The target is methyltransferase type 11 from Anaeromyxobacter diazotrophicus.

Target sequence: MHAVPRPNDAPAPRGGLPASWKALAIRHYHERAVRYEERVSRGLLASLRWREREAVLRLADLASPARRTVVDVGCGGGFFARAAKRAGMWVHAVDAAAGMVELVRPDVDLAEVADLETFDPPRRYDLVICCGALEFVASPGEAVARLCRLCAPGGRLVLQVPRESAGGRCYRLQKRFEGLRTVLYRRDALVAEVAAHGLAPAGEAFPLPYNMVVAFDAPGC

Starting minibinder: MTRAERAIHLAYYAATRDILRGKARGPDGPDPDDLDLSLLDEEERELLAELDRILARAEREARR

Predicted complex (target, then binder):
Amino acid sequence: MHAVPRPNDAPAPRGGLPASWKALAIRHYHERAVRYEERVSRGLLASLRWREREAVLRLADLASPARRTVVDVGCGGGFFARAAKRAGMWVHAVDAAAGMVELVRPDVDLAEVADLETFDPPRRYDLVICCGALEFVASPGEAVARLCRLCAPGGRLVLQVPRESAGGRCYRLQKRFEGLRTVLYRRDALVAEVAAHGLAPAGEAFPLPYNMVVAFDAPGC
Amino acid sequence: MTRAERAIHLAYYAATRDILRGKARGPDGPDPDDLDLSLLDEEERELLAELDRILARAEREARR
Repeated sequence: MHAVPRPNDAPAPRGGLPASWKALAIRHYHERAVRYEERVSRGLLASLRWREREAVLRLADLASPARRTVVDVGCGGGFFARAAKRAGMWVHAVDAAAGMVELVRPDVDLAEVADLETFDPPRRYDLVICCGALEFVASPGEAVARLCRLCAPGGRLVLQVPRESAGGRCYRLQKRFEGLRTVLYRRDALVAEVAAHGLAPAGEAFPLPYNMVVAFDAPGC
Repeated sequence: MTRAERAIHLAYYAATRDILRGKARGPDGPDPDDLDLSLLDEEERELLAELDRILARAEREARR
């Protein structure tokens, strides 16, 4: 009854997670999707979550007339997808957890079950949002490369990830007790990785206690 | 860092310490009575020690 949910103890790949840990994260959030927004709306967690959400909304700049289409990769319960829809955008919401996708489907233009690391749609978007998903990937560099390729010319990429910090290590450890493994990100390394794909930094925020939110602009036509 | 921002960090550190010592349950985590703290690796033990120092320092400063 007291087993630790550790499918294997092999060292993580360079900067990422063995694929088995990603599968556990997908199952974890699939099984818990129904009450997800209730859990994140309570007490101190609600206050912390709002600060994170405000930073993403501000850096996404949803009111800009340049923002006509958006993909929300790892959409979870759909907070950002719904905010973008209310702003008048065409919204594609994507999550690997089918339970999350079903929650968001009635509120967006397209909802799709897909793995961030294999998602390869035939279109590009004026805005790409990926919040709270990159900590679960097997190959961070490849995942970032895919997200960069989703940007249309002149498009914007907004990433939220847990930062390598005391707060980030606390987050990782709390997730470990939930049976999950996570990747923490260094700001300078993330910026350099995205820049290698031709996108330029366009703003950042460090919502307490452990996240960072970084925006990038793709070159125009 | 503002006083409010510091308080948020300290609250988060305290919550983490309490989970690590089996005194509180994480959001979707196991019952504290089911935890085996001997399974903490060196990095996790170092984090716990760091949190103890940060929180003890903050408590001393608050008494002034």

All structures and outcomes here are computed, with effects judged by comparing predicted interfaces rather than by measurement.

Problem: True or false: P30Y with E50W is predicted to weaken binding relative to the parent, the best design so far.

Solution: False; predicted binding barely shifts, and the parent stays. The binder's loop residue Pro30 rests on target Phe177, whereas Tyr30 finds no steady partner. In helix 2, Glu50 only grazes target Arg169, while the larger Trp50 reaches target Ala166. The pose also moves, so gains and losses may cancel.

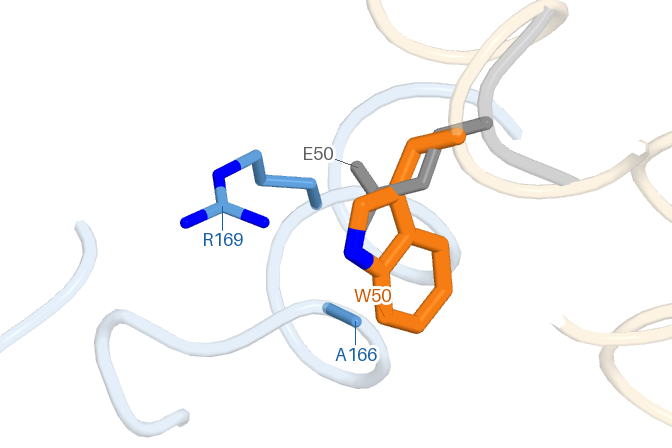
E50W beside Ala166 and Arg169, with the old side chain gray, the new one orange and target residues blue. The close-ups each come from a single predicted structure, whose polar contacts are dashed; the text counts only contacts that most of the models share.

Problem: Should T16N and G22R, both in helix 1, go into affinity maturation?

Solution: No; they are predicted to undermine binding severely, leaving no reliable pose. The parent's Thr16 lies against target Cys170 and hydrogen-bonds to target Gln174, while its Gly22 has no steady contact. Asparagine lacks threonine's methyl group and may fit less well, though either edit could be responsible.

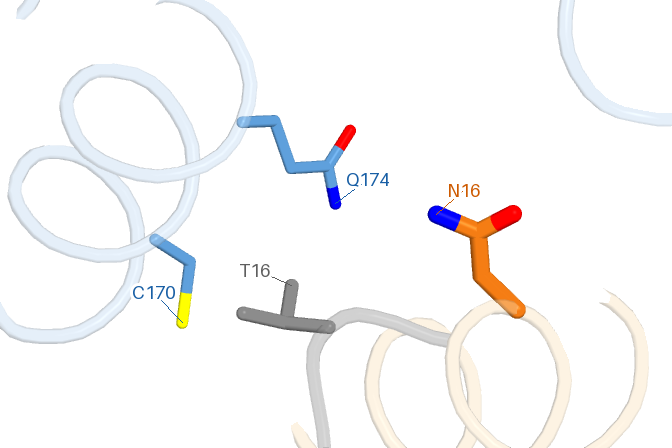
T16N near target Cys170 and Gln174, overlaid on the parent's pose.

Problem: Is it correct to say that the E5S, L20R variant outperforms the parent in predicted binding?

Solution: Incorrect; it falls far short and cannot be placed with confidence. In the parent's helix 1, Glu5 touches target Leu208, and Leu20 nestles against target Leu173 and Phe177. Serine shortens the first side chain, and arginine brings charge to a greasy patch, a plausible source of the loss.

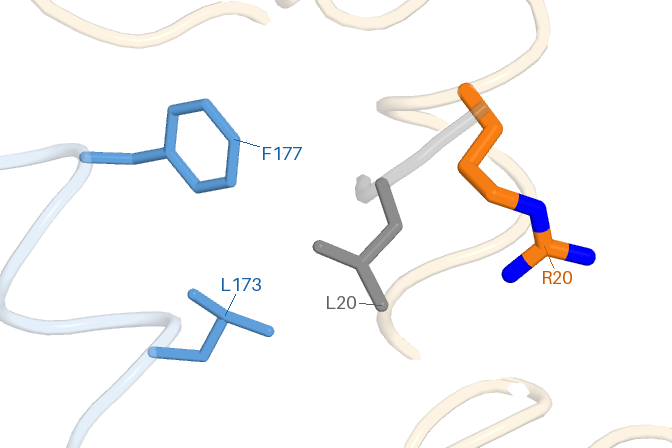
L20R near target Leu173 and Phe177, overlaid on the parent's pose.

Problem: Consider Y12R, Y13T and P27L. Do they raise, lower or preserve predicted binding?

Solution: They lower it sharply, and the pose becomes uncertain. In helix 1, the parent's Tyr12 contacts target Cys170, Gln174, Pro209 and Tyr210 and hydrogen-bonds to the backbone of target Tyr171. Its Tyr13 covers target Ala166 and Cys170. Losing both rings probably matters more than replacing loop residue Pro27, which only brushes the target.

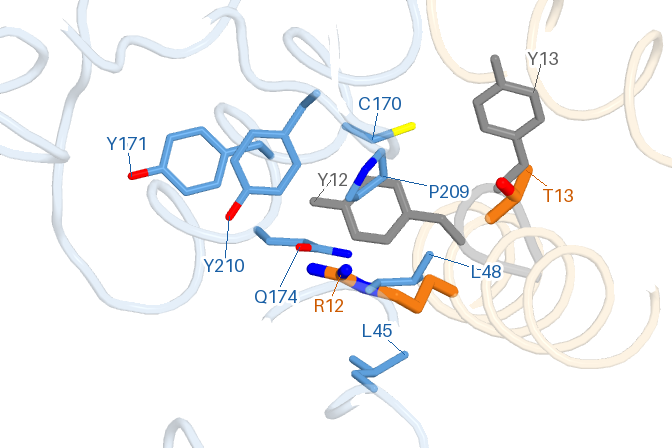
Y12R and Y13T with target residues including Cys170, Tyr171, Pro209 and Tyr210.

Problem: True or false: L20F with E43V is predicted to make a weaker binder.

Solution: True, much weaker, with no dependable pose. Phenylalanine keeps binder position 20 hydrophobic but may be the wrong shape beside target Leu173 and Phe177. Valine cannot maintain the salt bridge from Glu43, in the binder's helix 2, to target Arg172. The two effects cannot be separated.

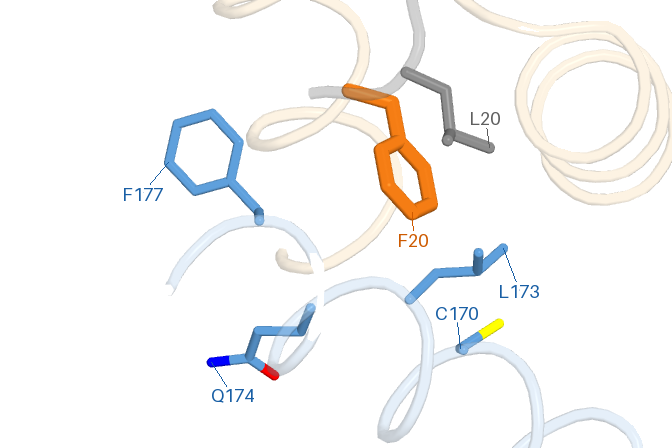
L20F beside target Cys170, Leu173, Gln174 and Phe177.

Problem: Should D34T and L47Y be carried forward?

Solution: No; predicted binding suffers heavily, and no convincing pose emerges. The parent's loop residue Asp34 touches target His2. Its Leu47, in helix 2, fits against Arg169, Cys170 and Leu173 on a target helix, where a longer ring with a polar tip may crowd the interface.

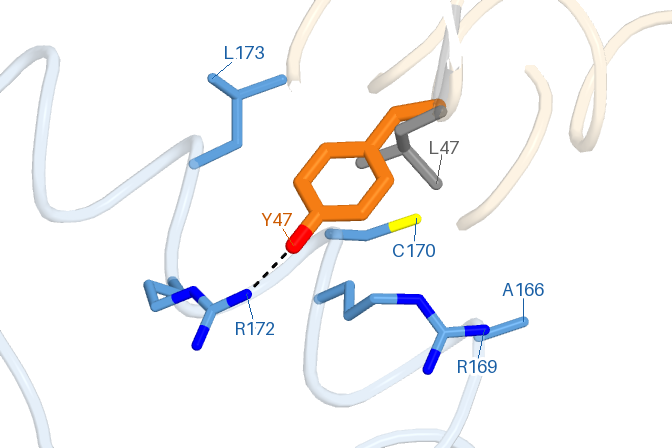
L47Y with target residues including Arg169, Cys170 and Leu173.

Problem: Is it correct that the E5N, L20V, L51K variant is predicted to outperform the parent?

Solution: Incorrect; it does far worse and has no trustworthy pose. The binder's Glu5, next to target Leu208, becomes shorter and neutral. Val20 has less reach than leucine toward target Leu173 and Phe177. Lys51 puts a charge where a helix 2 leucine covers target Cys170. Any of these could contribute.

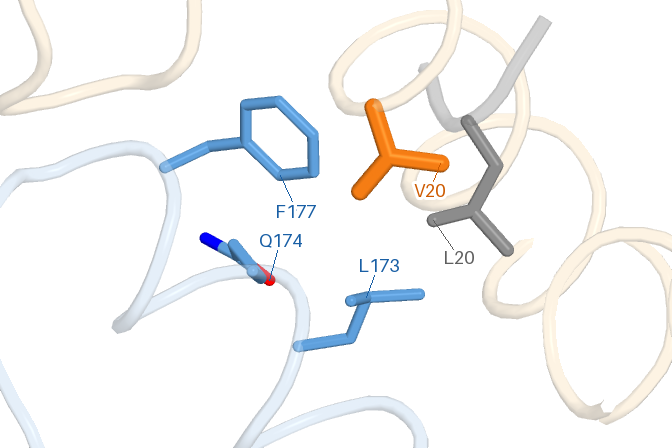
L20V beside target Leu173, Gln174 and Phe177.

Problem: Consider Y12R with E43R. Does predicted binding rise, fall or hold?

Solution: It falls steeply, without a credible pose. The binder again loses the Tyr12 ring that sits between target Cys170, Pro209 and Tyr210. Meanwhile, Arg43 replaces the acidic partner of target Arg172 with a like charge, so lost packing and repulsion may both contribute.

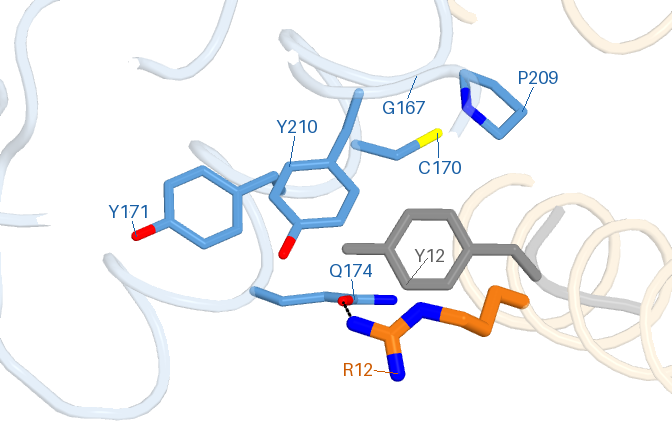
Y12R among target residues including Cys170, Gln174, Pro209 and Tyr210.

Problem: True or false: Y12E with L47Y weakens predicted binding.

Solution: True, drastically, and the binder's placement is uncertain. A negative charge seems no better than a positive one at replacing the binder's Tyr12 against target Pro209 and Tyr210. However, L47Y also alters the side chain facing target Cys170 and Leu173, so neither edit takes the blame alone.

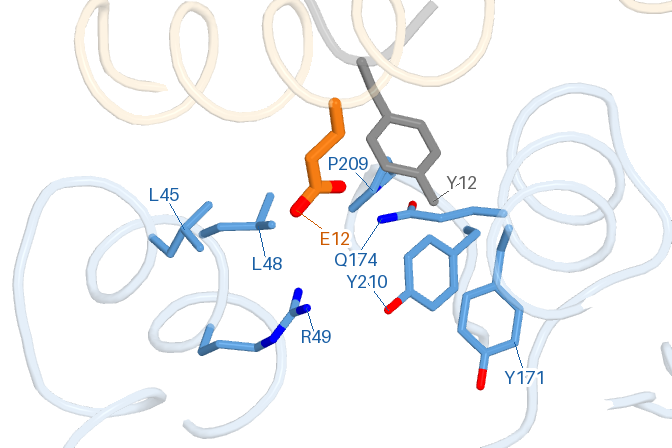
Y12E among target residues including Tyr171, Gln174, Pro209 and Tyr210.

Problem: Should E43D and E44N go into the next design?

Solution: No; they seem to reduce predicted binding. In the parent's helix 2, Glu43 forms a salt bridge with target Arg172, while Glu44 forms one with target Arg176 and leans on target Leu173. Neither Asp43 nor Asn44 holds a steady contact. Shortening both side chains and removing a charge probably loosens this edge of the interface.

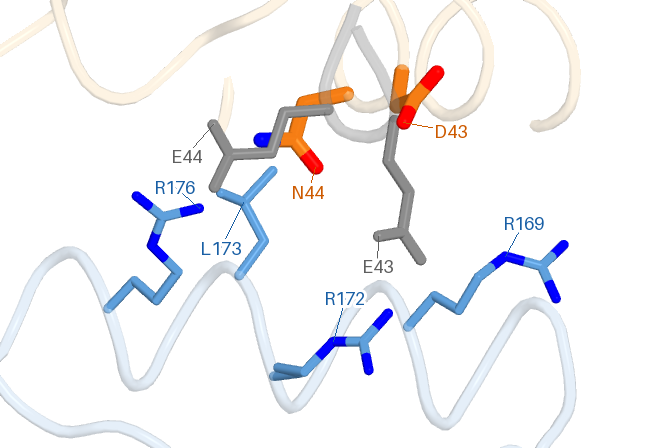
E43D and E44N facing target Arg169, Arg172, Leu173 and Arg176.

Problem: Is it correct that the E5R, Y13F, E43N variant beats the parent in predicted binding?

Solution: Incorrect; it trails badly, with no reliable pose. The binder's charge reverses at position 5, near target Leu208, and disappears at position 43, opposite target Arg172. Phe13 retains the ring that covers target Ala166 and Cys170 but lacks the hydroxyl. The old contacts do not single out a cause.

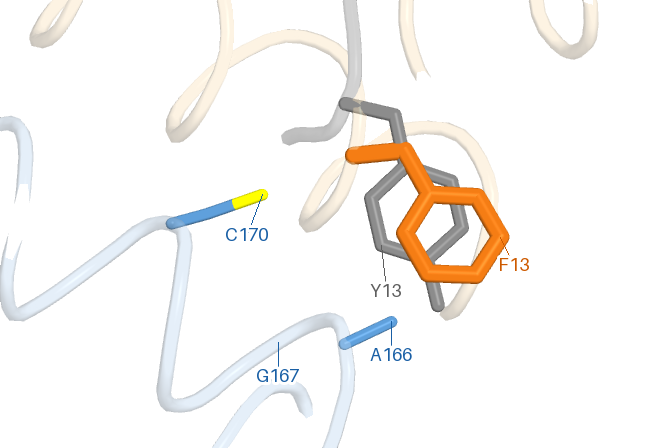
Y13F near target Ala166, Gly167 and Cys170, overlaid on the parent's pose.

Problem: Consider P30H with L51F. Do they raise, lower or preserve predicted binding?

Solution: They lower it, and the pose is doubtful. The parent's Pro30 touches target Phe177, and its Leu51 touches target Cys170. Since the earlier P30Y variant loses the proline at little overall cost, suspicion leans toward the bulkier Phe51, although histidine may behave differently from tyrosine.

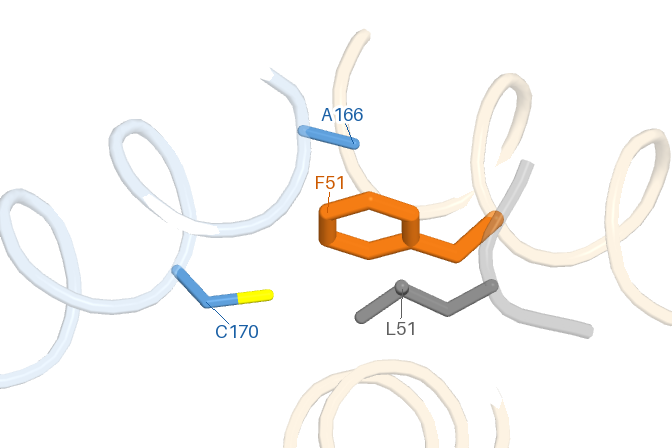
L51F beside target Ala166 and Cys170.

Problem: True or false: H9Y with E43D is predicted to make a weaker binder.

Solution: False; it is predicted to bind more strongly and becomes the parent. In helix 1, Tyr9 keeps histidine's contacts with target Leu208 and Pro209, and its larger ring may suit this nonpolar loop. Asp43 gives up the bridge to target Arg172. The pose shifts, with binder Glu5 pairing with target Arg51 and binder Tyr13 reaching target Gly167. E43D also appears in a losing variant, making H9Y the likelier contributor, though it is never tested alone.

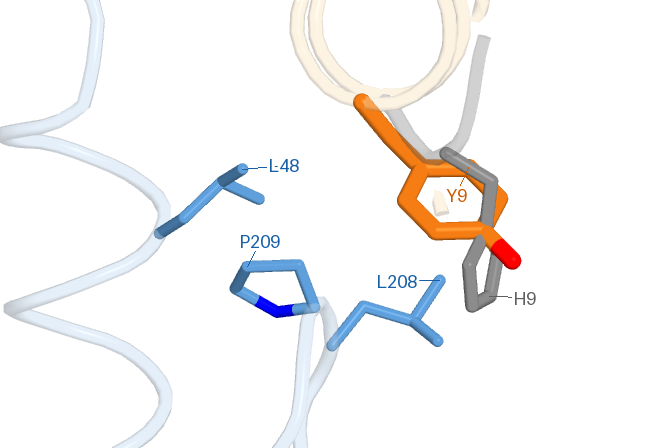
H9Y beside target Leu48, Leu208 and Pro209.

Problem: Should L20K, D41L and I54V be added to this parent?

Solution: No; they are predicted to damage binding severely, and no firm pose remains. Lys20 brings charge to the binder site facing target Leu173. Leu41 cannot reproduce the salt bridge from the binder's loop residue Asp41 to target Arg176. Binder Ile54 scarcely reaches target Ala166, so trimming it seems the least likely cause.

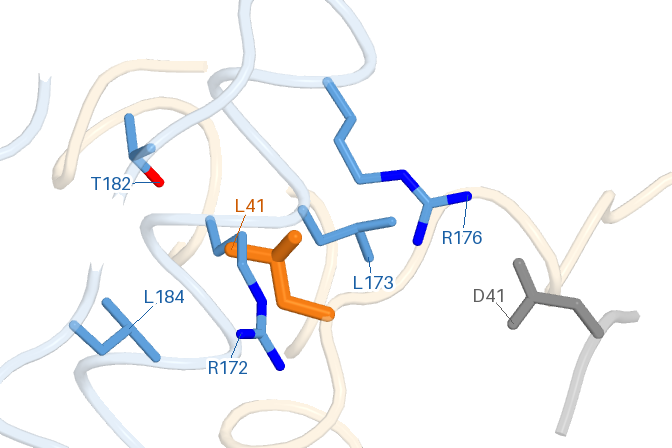
D41L near target Arg172, Leu173 and Arg176, overlaid on the parent's pose.

Problem: Is it correct that the T16R, E44D, E50H variant outperforms the parent in predicted binding?

Solution: Incorrect; it is far worse and cannot be reliably placed. Arginine may be too large where binder Thr16 meets target Cys170. The parent's Glu44 and Glu50 form salt bridges with target Arg176 and Arg169, respectively. Shortening the first and removing the second's negative charge could compromise both.

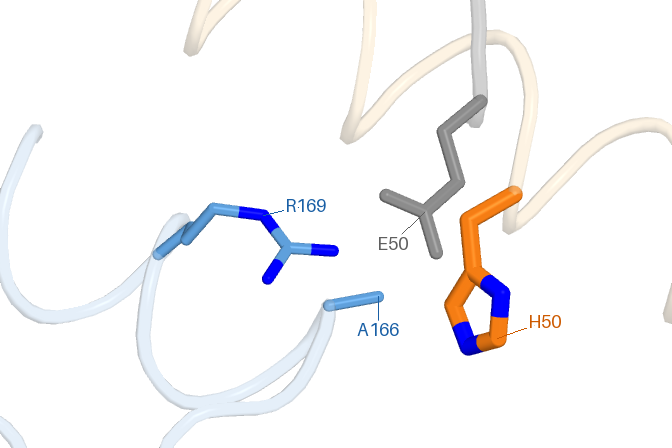
E50H near target Ala166 and Arg169, overlaid on the parent's pose.

Problem: Consider Y12W with D34N. Do they raise, lower or preserve predicted binding?

Solution: They raise it, and this variant becomes the parent. Binder Trp12 keeps tyrosine's packing against target Cys170, Pro209 and Tyr210 and extends it to Leu44, Leu45, Gly167, Tyr171 and Gln174. It hydrogen-bonds to target Gln174 instead of the Tyr171 backbone. Binder position 34 has no steady contact before or after, so the broader ring filling a largely hydrophobic site is the probable explanation.

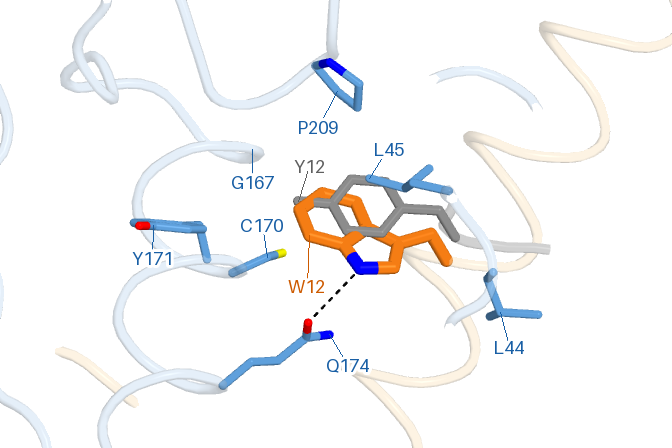
Y12W among target Leu44, Leu45, Gly167, Cys170, Tyr171, Gln174 and Pro209.

Problem: True or false: I19V, G22A and D41E together weaken predicted binding.

Solution: False; predicted binding strengthens, and the edits are kept. In helix 1, Val19 retains isoleucine's contact with target Phe177, while Ala22, like glycine, has no steady partner. Glu41 merely skims target Arg176, losing aspartate's salt bridge. Elsewhere, binder Ile8 gains target Leu44, but binder Tyr9 loses hydrogen bonds. These contacts do not readily explain the gain, though alanine may stabilize the helix better than glycine.

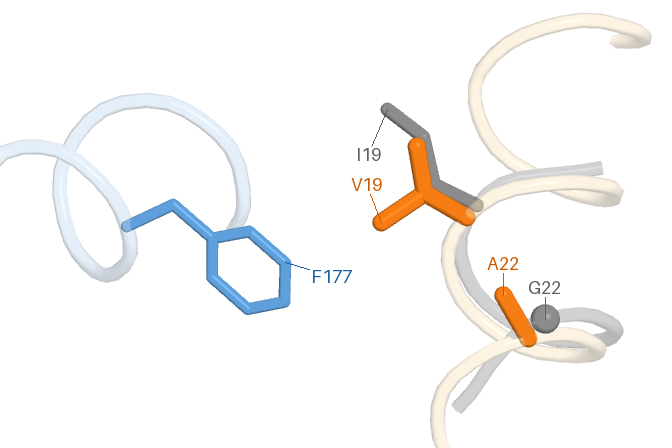
I19V and G22A with target Phe177.

This last variant is the best overall. It carries H9Y, Y12W, I19V, G22A, D34N, D41E and E43D, has a confidently modelled interface, and is predicted to bind far better than the start.

Final sequence: MTRAERAIYLAWYAATRDVLRAKARGPDGPDPDNLDLSLLEEDERELLAELDRILARAEREARR

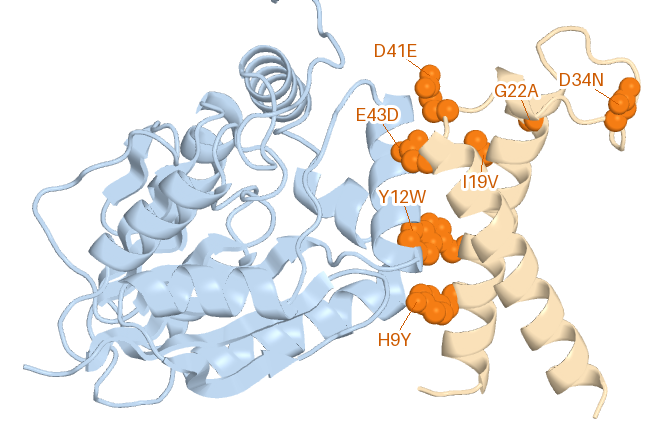
The final complex, with the target pale blue, the binder pale orange and side chains that differ from the start as orange spheres.

The predictions favor an aromatic core on the binder's helix 1. Tryptophan at position 12 spans target Leu44, Leu45, Cys170, Pro209 and Tyr210. Tyr9 covers target Leu48, Leu208 and Pro209, while Tyr13 covers target Ala166 and Cys170 and hydrogen-bonds to the Gly167 backbone. Around this core, they favor a compact Thr16 and leucines at binder positions 20, 47 and 51 against target Cys170 and Leu173, with small hydrophobic Val19 on target Phe177.

At the rim, the predictions favor acidic binder residues facing target arginines: Glu5 with Arg51, Glu44 with Arg176, Glu50 with Arg169, and Asp43, in the final model, with Arg172 and Arg176. Some individual bridges appear dispensable. The predictions disfavor charge at binder position 12, replacing Thr16 or those leucines, and changing Glu44, though every such edit is tested only alongside others.